What sets this site apart is H22, a histidine at the end of a helix. Its aromatic ring offers a flat face to pack against, and its ring nitrogens can take part in hydrogen bonds. The target is a bacterial nucleoside deaminase, from a family of enzymes that remove amino groups from nucleosides or their bases; the sequence shown may be one domain of it.

Target sequence: MPDQIEELMARAYALARSAVAHGNHPFGALLVKDGEILVEAENEVVTTRDVTRHAETALVAKATMELDGKTLAASTLVTSTEPCIMCCGAIHWAGIGRIVFGVRAQQMVRTFDGEYRGIPCRDVFARINPEVEINGPVLENEGLQTHAEFWPEFLGR

Around H22 the surface is mixed. The same helix carries positive R11 and R17, polar S18, and small, greasy V20 and A21. Another helix brings negative E149 and E153, and E40 sits on a nearby strand.

The binder is a small helical protein.

Starting design: SLRNLSRPVRRALRRNRPRHARLFREQERFAEKNPKLSEAELEKGFQKLLQKYLKKYGKTKDDREAARAMFDYYLPDVLDNIRQARKRQ

Predicted structure:
Amino acid sequence: MPDQIEELMARAYALARSAVAHGNHPFGALLVKDGEILVEAENEVVTTRDVTRHAETALVAKATMELDGKTLAASTLVTSTEPCIMCCGAIHWAGIGRIVFGVRAQQMVRTFDGEYRGIPCRDVFARINPEVEINGPVLENEGLQTHAEFWPEFLGR
Amino acid sequence: SLRNLSRPVRRALRRNRPRHARLFREQERFAEKNPKLSEAELEKGFQKLLQKYLKKYGKTKDDREAARAMFDYYLPDVLDNIRQARKRQ
């Protein structure tokens, strides 16, 4: 079980790098049930010109079109970086039962000397649905490499 | 790491980001149209697409170096995407 979570997170990190190769931001996500990947998604913010097209929102849009609510409730969202409040809302409306994230948002912003001003996803779900299981960080140092490569260069630092 | 490249080459990476993204999309489309090619055969096709790109957009030494560095850096991720797509077929 733990080895499979790390393999799945490694795939989410590969999707994050793929997003950058496609001209977007370094975020990837996948939906898993019973060890099977059902849906994959990448950040598409730049190429769609849609600030809301994070990996998690893109994933939810695909998943809710293809899967029923019972499947979604039994599924785990594996995402490269801790979901922001917008993405937490999308995950909530999808009825997804579990979240595993790789890199904490606070650690991501430190790659460009930033300060995280968002709400930790655990705090969001503690308020809106405490039954959602949240695990993370997972393989955080590996995930931070992509952020450290991307953000200073993207921001011109 | 792409950050180890010289400053002029890193500027070329930023300048050419949309073009590099289009090259990767072309390479992915090539793989989709050729599902029976091995990864070695796909890499040959990817190199041909890179050379075509360089002929059209490789105006300066820095632009050419940036494209080659970007291609080498992301090739494993492109191949991984192809493997995953083939598993789901």

Its first loop and helix 1 face H22, E149 and E153, while helix 3 runs beside R11, R17 and A21. The starting design is the first reference, and a candidate that ranks better takes its place. Structures and binding outcomes alike are calculated by a model here; none has been measured.

## Candidate 1: E28N

What happens when E28, on the binder's helix 1, becomes asparagine? The glutamate hydrogen-bonds to the target's H22 and lies against its ring. Asparagine is shorter, still polar, and uncharged.

Prediction: The replacement is predicted to be severely damaging, and the reference stays as it is. The model finds no reliable placement for N28, so its new contacts cannot be read. The likely reason is the loss of the negative charge beside H22, a residue that can carry a positive one.

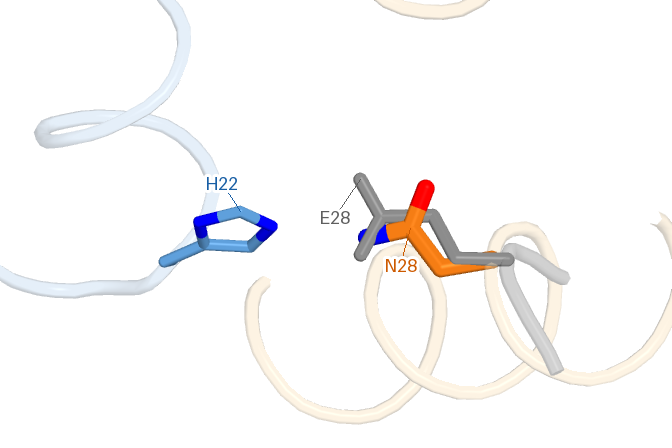
E28N in close-up, with the old side chain in gray, the new one in orange and the target's H22 in blue. Throughout, dashed lines are the polar contacts of just the one model drawn; the text follows the consensus of the predictions, so the two can differ.

## Candidate 2: R10N

Can asparagine stand in for R10, also on helix 1? The arginine forms a salt bridge with the target's E153 and rests along it.

Prediction: Computed binding goes down, so R10 stays in the reference. N10 has only a faint contact with E153. Asparagine has no charge to pair with the glutamate, which probably accounts for the drop.

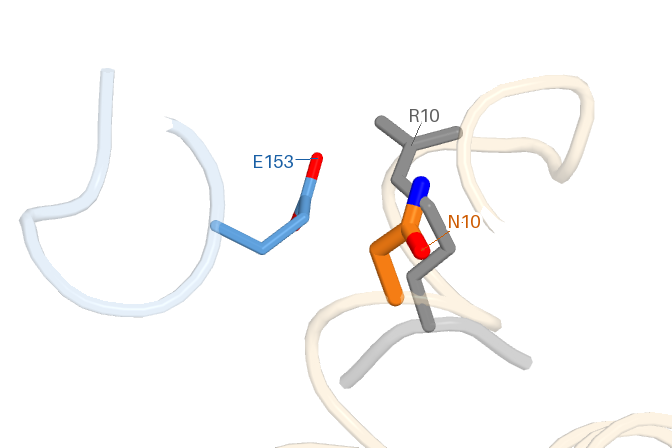
R10N in close-up beside the target's E153.

## Candidate 3: R88Q

How much does the charge on R88 matter? This arginine, near the end of helix 3, forms a salt bridge with the target's E40. Glutamine keeps the polarity and drops the charge.

Prediction: The replacement is predicted to be neutral, and the reference is unchanged. Q88 loses the salt bridge and only grazes I37 of the target. A plausible reading is that a salt bridge at the rim, open to water, adds little here.

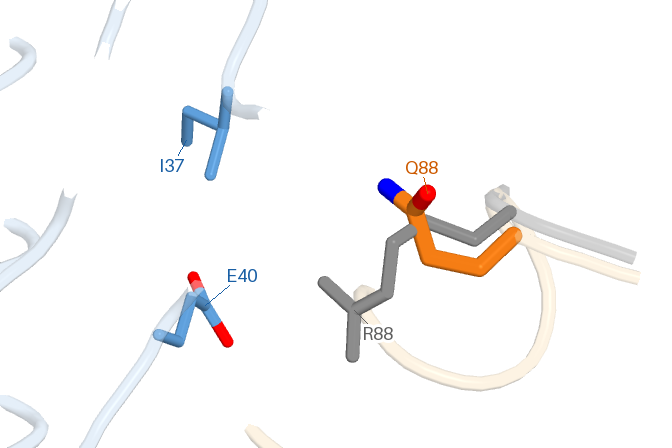
R88Q in close-up, with the target's I37 and E40.

## Candidate 4: R10H

Does histidine do the job at position 10? The reference still has R10, paired by charge with the target's E153 and lying against it.

Prediction: This candidate ranks worse, and the arginine is kept. H10 does hydrogen-bond to E153, but the neighboring R14 loses its own salt bridge with that glutamate. Histidine is shorter than arginine and often uncharged, so it is likely a weaker partner for an acidic residue.

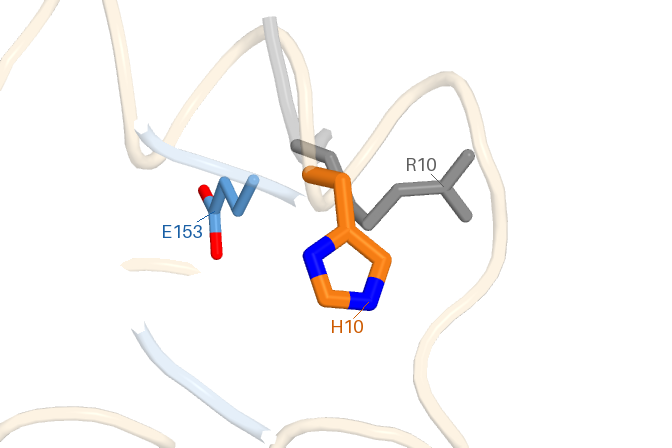
R10H in close-up beside the target's E153.

## Candidate 5: E28T

What does threonine do at position 28? E28 hydrogen-bonds to the target's H22 and sits against it; threonine is small, with a hydroxyl group and no charge.

Prediction: E28T is expected to hurt, and the reference does not change. T28 makes only marginal contact with H22. As with asparagine, the negative charge is gone, which is the likeliest common cause.

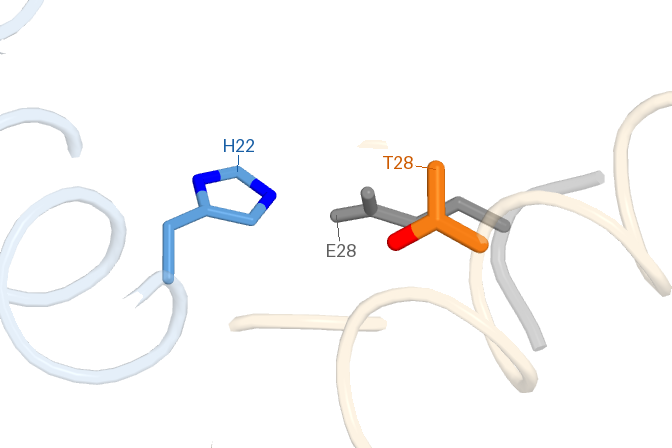
E28T in close-up beside the target's H22.

## Candidate 6: Y73K + N81S

What if two helix 3 residues change together? Y73 makes slight contact with the target's E149, and N81 hydrogen-bonds to R11 and S18. Lysine brings a positive charge to position 73, and serine shortens the side chain at 81.

Prediction: The pair is predicted to be deleterious, and neither replacement is carried forward. K73 gains a salt bridge with E149, while S81 has just a light touch on R11. Serine's shorter reach may cost more than the new charge pair returns, but the two changes are not tested apart.

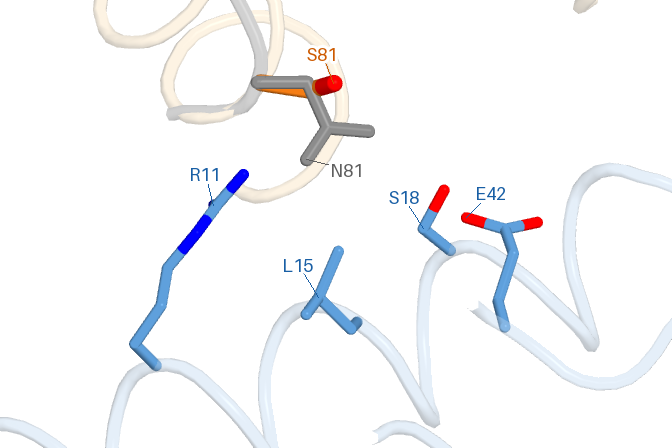
N81S in close-up, with the target's R11 and S18 among the residues drawn.

## Candidate 7: D77V

Should a charged residue facing R17 give way to a greasy one? D77, on helix 3, forms a salt bridge with the target's R17 and lies against it. Valine cannot pair with that charge.

Prediction: D77V is predicted to be advantageous and becomes part of the reference. V77 nestles against R17 and S18. Perhaps valine's greasy surface suits the carbon-rich stretch of the arginine side chain better than a charge pair does, though the contacts alone do not prove it.

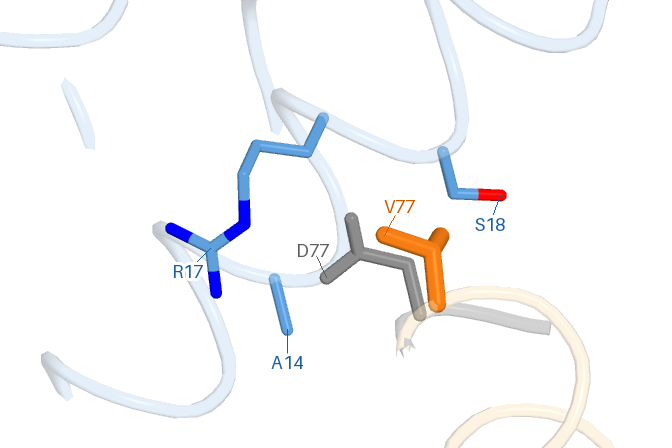
D77V in close-up, with the target's R17, S18 and A14.

## Candidate 8: E28L + N81Y

Can larger, less polar side chains serve at both ends of the site? E28 holds the target's H22 by a hydrogen bond and by packing, and N81 hydrogen-bonds to R11 and S18. Leucine and tyrosine replace them, on top of D77V.

Prediction: Computed binding goes down sharply, and both replacements are dropped. The model cannot place either new side chain with confidence, so there are no contacts to interpret. Leucine's lack of charge and polarity next to H22 is a likely contributor, but the share due to N81Y is unknown.

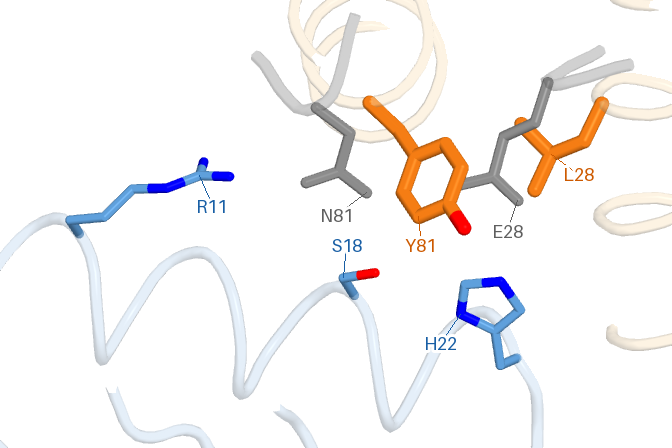
E28L and N81Y in close-up, with the target's H22, R11 and S18.

## Candidate 9: E28Q + Y73S

Is glutamine, close to glutamate in size, a fair substitute at 28, with Y73 changed to serine as well? E28 hydrogen-bonds to the target's H22 and packs there. In the current reference, Y73 both hydrogen-bonds to E149 and lies against it.

Prediction: The candidate ranks worse, so E28 and Y73 both remain. Q28 keeps a hydrogen bond to H22, but S73 has no lasting contact with the target, and R3 in the binder's loop loses its hydrogen bond to the backbone of A148. The loss of tyrosine's large ring may matter, as may the missing charge at 28; the pair cannot separate them.

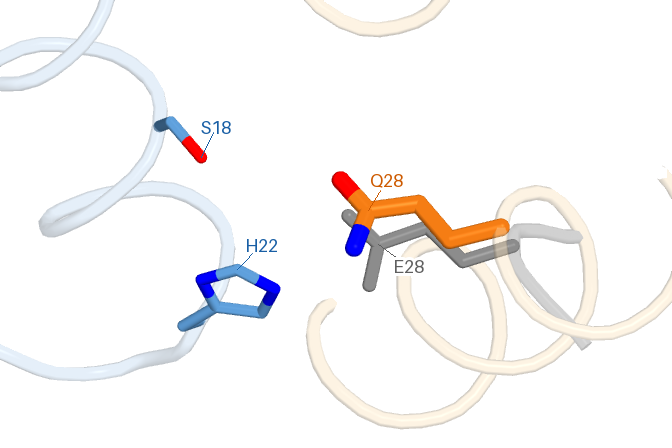
E28Q in close-up, with the target's H22 and S18.

## Candidate 10: V78L

What does a slightly larger greasy residue do at position 78? V78 is on helix 3 and has no lasting contact with the target.

Prediction: V78L is tolerated in the model, with computed binding about level, and the reference keeps its valine. L78 finds no lasting contact either. Swapping one greasy side chain for another away from the interface would be expected to change little.

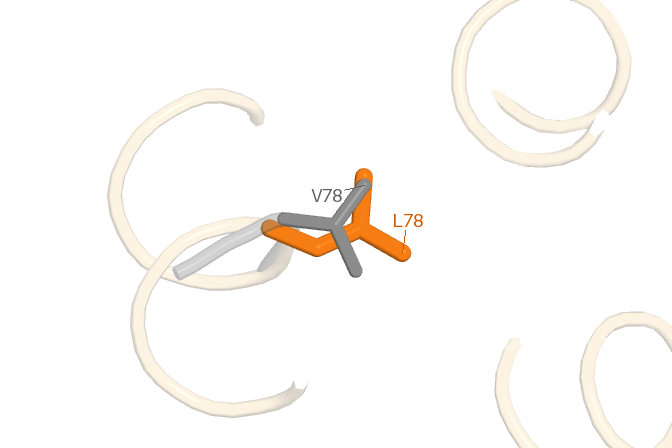
V78L in close-up, with no target residue near enough to be drawn.

## Candidate 11: Y74K

Can a long, positively charged chain replace the ring of Y74? This helix 3 tyrosine lies over the target's R17 and A21.

Prediction: The replacement is predicted to be highly damaging, and Y74 is retained. K74 has no dependable position in the model. Lysine has no aromatic ring to cover this patch, and its positive charge is a poor match for nearby R17.

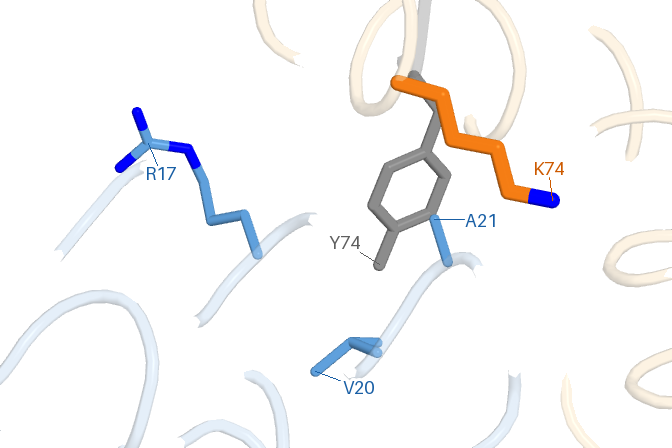
Y74K in close-up, with the target's R17, V20 and A21.

## Candidate 12: M70F

Does an aromatic ring suit position 70? M70, on helix 3, has only a glancing contact with the target's A21. Phenylalanine is also greasy, but it is bulkier and flat.

Prediction: Computed binding goes up, and M70F joins D77V in the reference. F70 now rests against A21. The added greasy contact with a small greasy residue is a reasonable explanation.

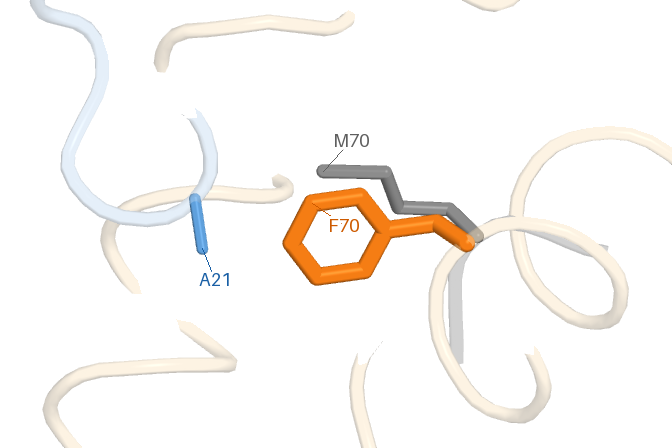
M70F in close-up beside the target's A21.

## Candidate 13: Y74I

If a charged chain is one test of Y74, what about a purely greasy one? The tyrosine covers the target's R17 and A21; isoleucine is greasy but has no ring.

Prediction: Y74I ranks far worse, and the reference holds. I74 still lies against A21 but no longer against R17. Elsewhere, the binder's R3 settles against A148 and Y73 against R17, without rescuing the result. The missing aromatic ring is the likely problem, since isoleucine is greasy enough for A21.

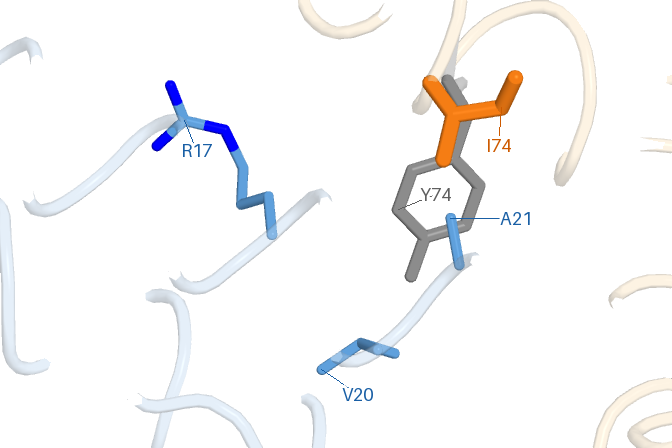
Y74I in close-up, with the target's R17, V20 and A21.

## Candidate 14: A21Q

Is there room for a longer side chain at the binder's own A21? This helix 1 alanine rests against the target's H22. Glutamine is longer and polar.

Prediction: The change is predicted to be neutral, and the binder's alanine stays. Q21 reaches both H22 and G23. Y73 also gains contact with R17, and D80 with R11, while R10 loses its pairing with E153 and F70 its contact with the target's A21. These gains and losses may roughly cancel.

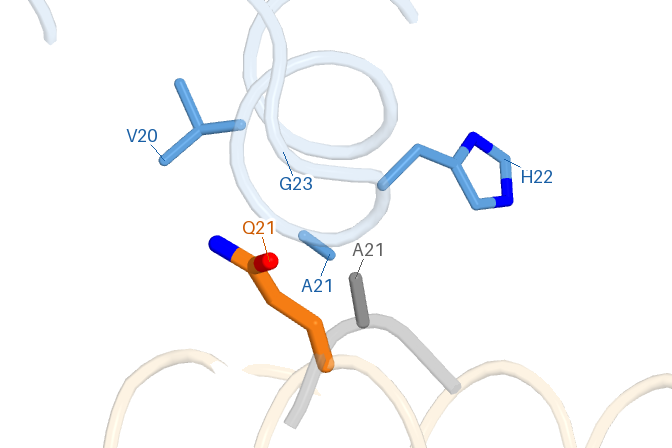
A21Q in close-up, with the target's H22, G23, V20 and A21.

## Candidate 15: R3Y

Can tyrosine replace the arginine in the binder's first loop? R3 lies against the target's E149. Tyrosine gives up the positive charge and offers a ring.

Prediction: Computed binding holds steady, and R3 remains in the reference. Y3 also lies against E149, though Y73 no longer does. The ring probably replaces the contact that arginine's long chain provides.

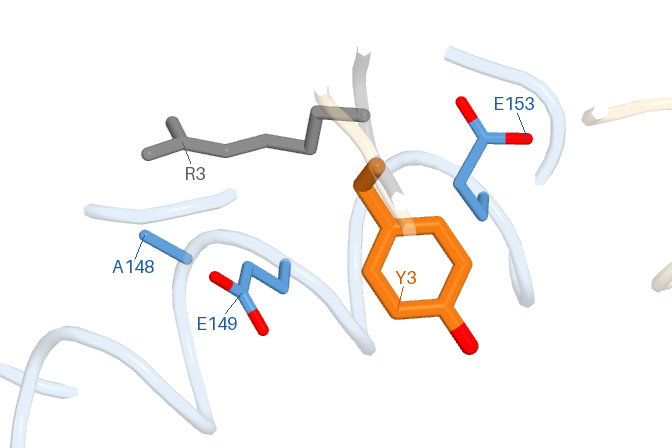
R3Y in close-up, with the target's E149, A148 and E153.

## Candidate 16: F70S + D80E

What follows when one helix 3 residue loses its ring and another gains length? F70 rests against the target's A21, and D80 forms a salt bridge with R11. Serine is small and polar; glutamate keeps the charge of aspartate on a longer chain.

Prediction: Together, the replacements are predicted to be beneficial, and both enter the reference alongside D77V. The contacts do not explain why. S70 has no lasting contact with the target, and E80 only skims R11. Y73 and N81 lose hydrogen bonds to E149 and R11, Y74 no longer lies against R17, and R88 comes near R11, a pairing of like charges. Which replacement helps is unresolved.

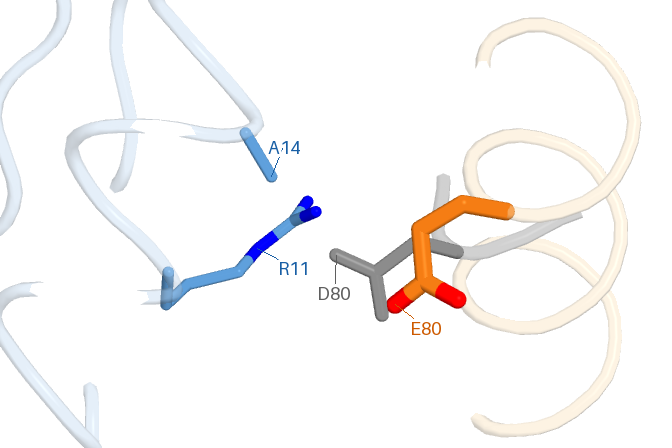
D80E in close-up, with the target's R11 and A14.

## Candidate 17: Q84H

Would histidine make more of position 84? Q84, on helix 3, lies against the target's R11. Histidine adds an aromatic ring that can also hydrogen-bond.

Prediction: Q84H is expected to be neutral, so the glutamine stays. H84 hydrogen-bonds to both R11 and E40 and lies against both, and R88 is no longer close to R11. Why these extra contacts bring no predicted gain is not clear from the model.

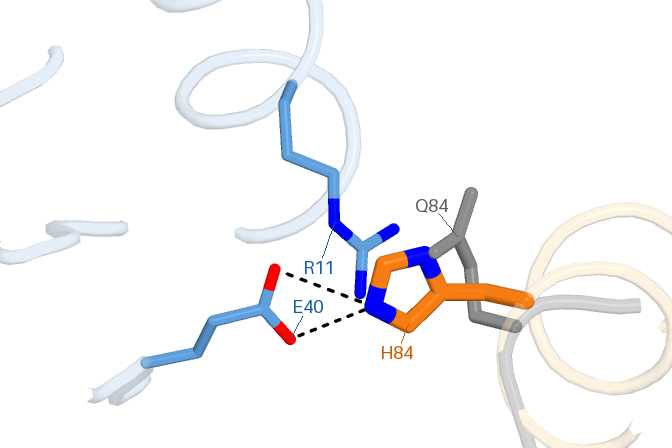
Q84H in close-up, with the target's R11 and E40.

## Candidate 18: E28I

Is a greasy, branched side chain workable at position 28? E28 still hydrogen-bonds to the target's H22 and packs against it.

Prediction: The replacement is predicted to be strongly deleterious, and E28 stays. I28 has no lasting contact with the target. Losses spread further: the backbone of L2 gives up its hydrogen bond to E149, the binder's A21 leaves H22, and Y73 leaves E149. Isoleucine offers neither charge nor hydrogen bonding to H22, which fits the drop.

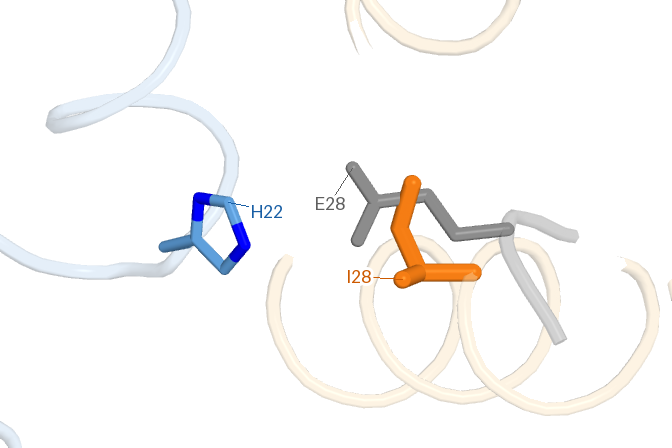
E28I in close-up beside the target's H22.

## Where the design ends up

Which design ranks best overall? It is the starting design with D77V, M70S and D80E, the serine at 70 having replaced an intermediate phenylalanine. It ranks far better than the start in the computed comparison, and the model is confident of its interface.

Final design: SLRNLSRPVRRALRRNRPRHARLFREQERFAEKNPKLSEAELEKGFQKLLQKYLKKYGKTKDDREAARASFDYYLPVVLENIRQARKRQ

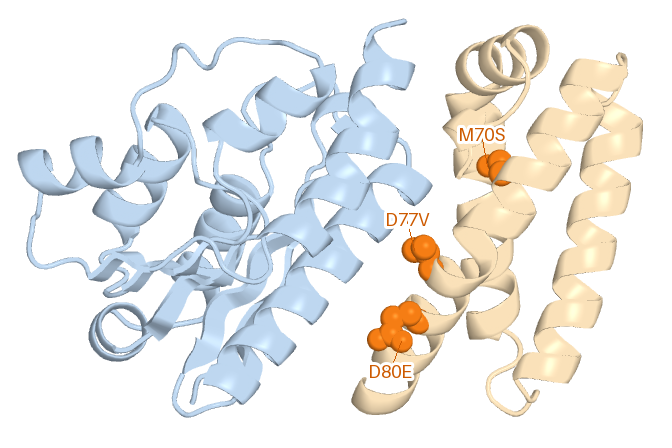
The whole final complex, with the target in pale blue, the binder in pale orange, and the side chains that differ from the start as orange spheres.

## What does this target want from a binder?

Next to H22, the predictions favor a glutamate at position 28. Asparagine, threonine and isoleucine each rank worse on their own; leucine and glutamine do so only in company. Glutamine still hydrogen-bonds to H22, so that bond alone may not be enough. Uncharged replacements are best avoided here.

Over A21 and its neighbors, position 74 favors an aromatic side chain: both lysine and isoleucine are predicted to be very costly. Position 77, facing R17 and S18, favors small, greasy valine over aspartate, so an available charge pair is not always the better choice.

Facing E153, position 10 favors arginine over asparagine or histidine. Even so, A21Q ranks level while losing R10's contact, so that salt bridge is not clearly indispensable.

Some lessons stay open. Phenylalanine at 70 ranks better than methionine, yet serine there ranks better still when paired with D80E, so greasy contact at 70 is not a firm requirement. Y73 and N81 are changed only alongside other residues; keeping them is the cautious choice, not a proven need.

Positions 3, 21, 78, 84 and 88 each tolerate the one replacement tried. They look like places to adjust other properties of the binder, while E28, Y74 and V77 deserve the most care.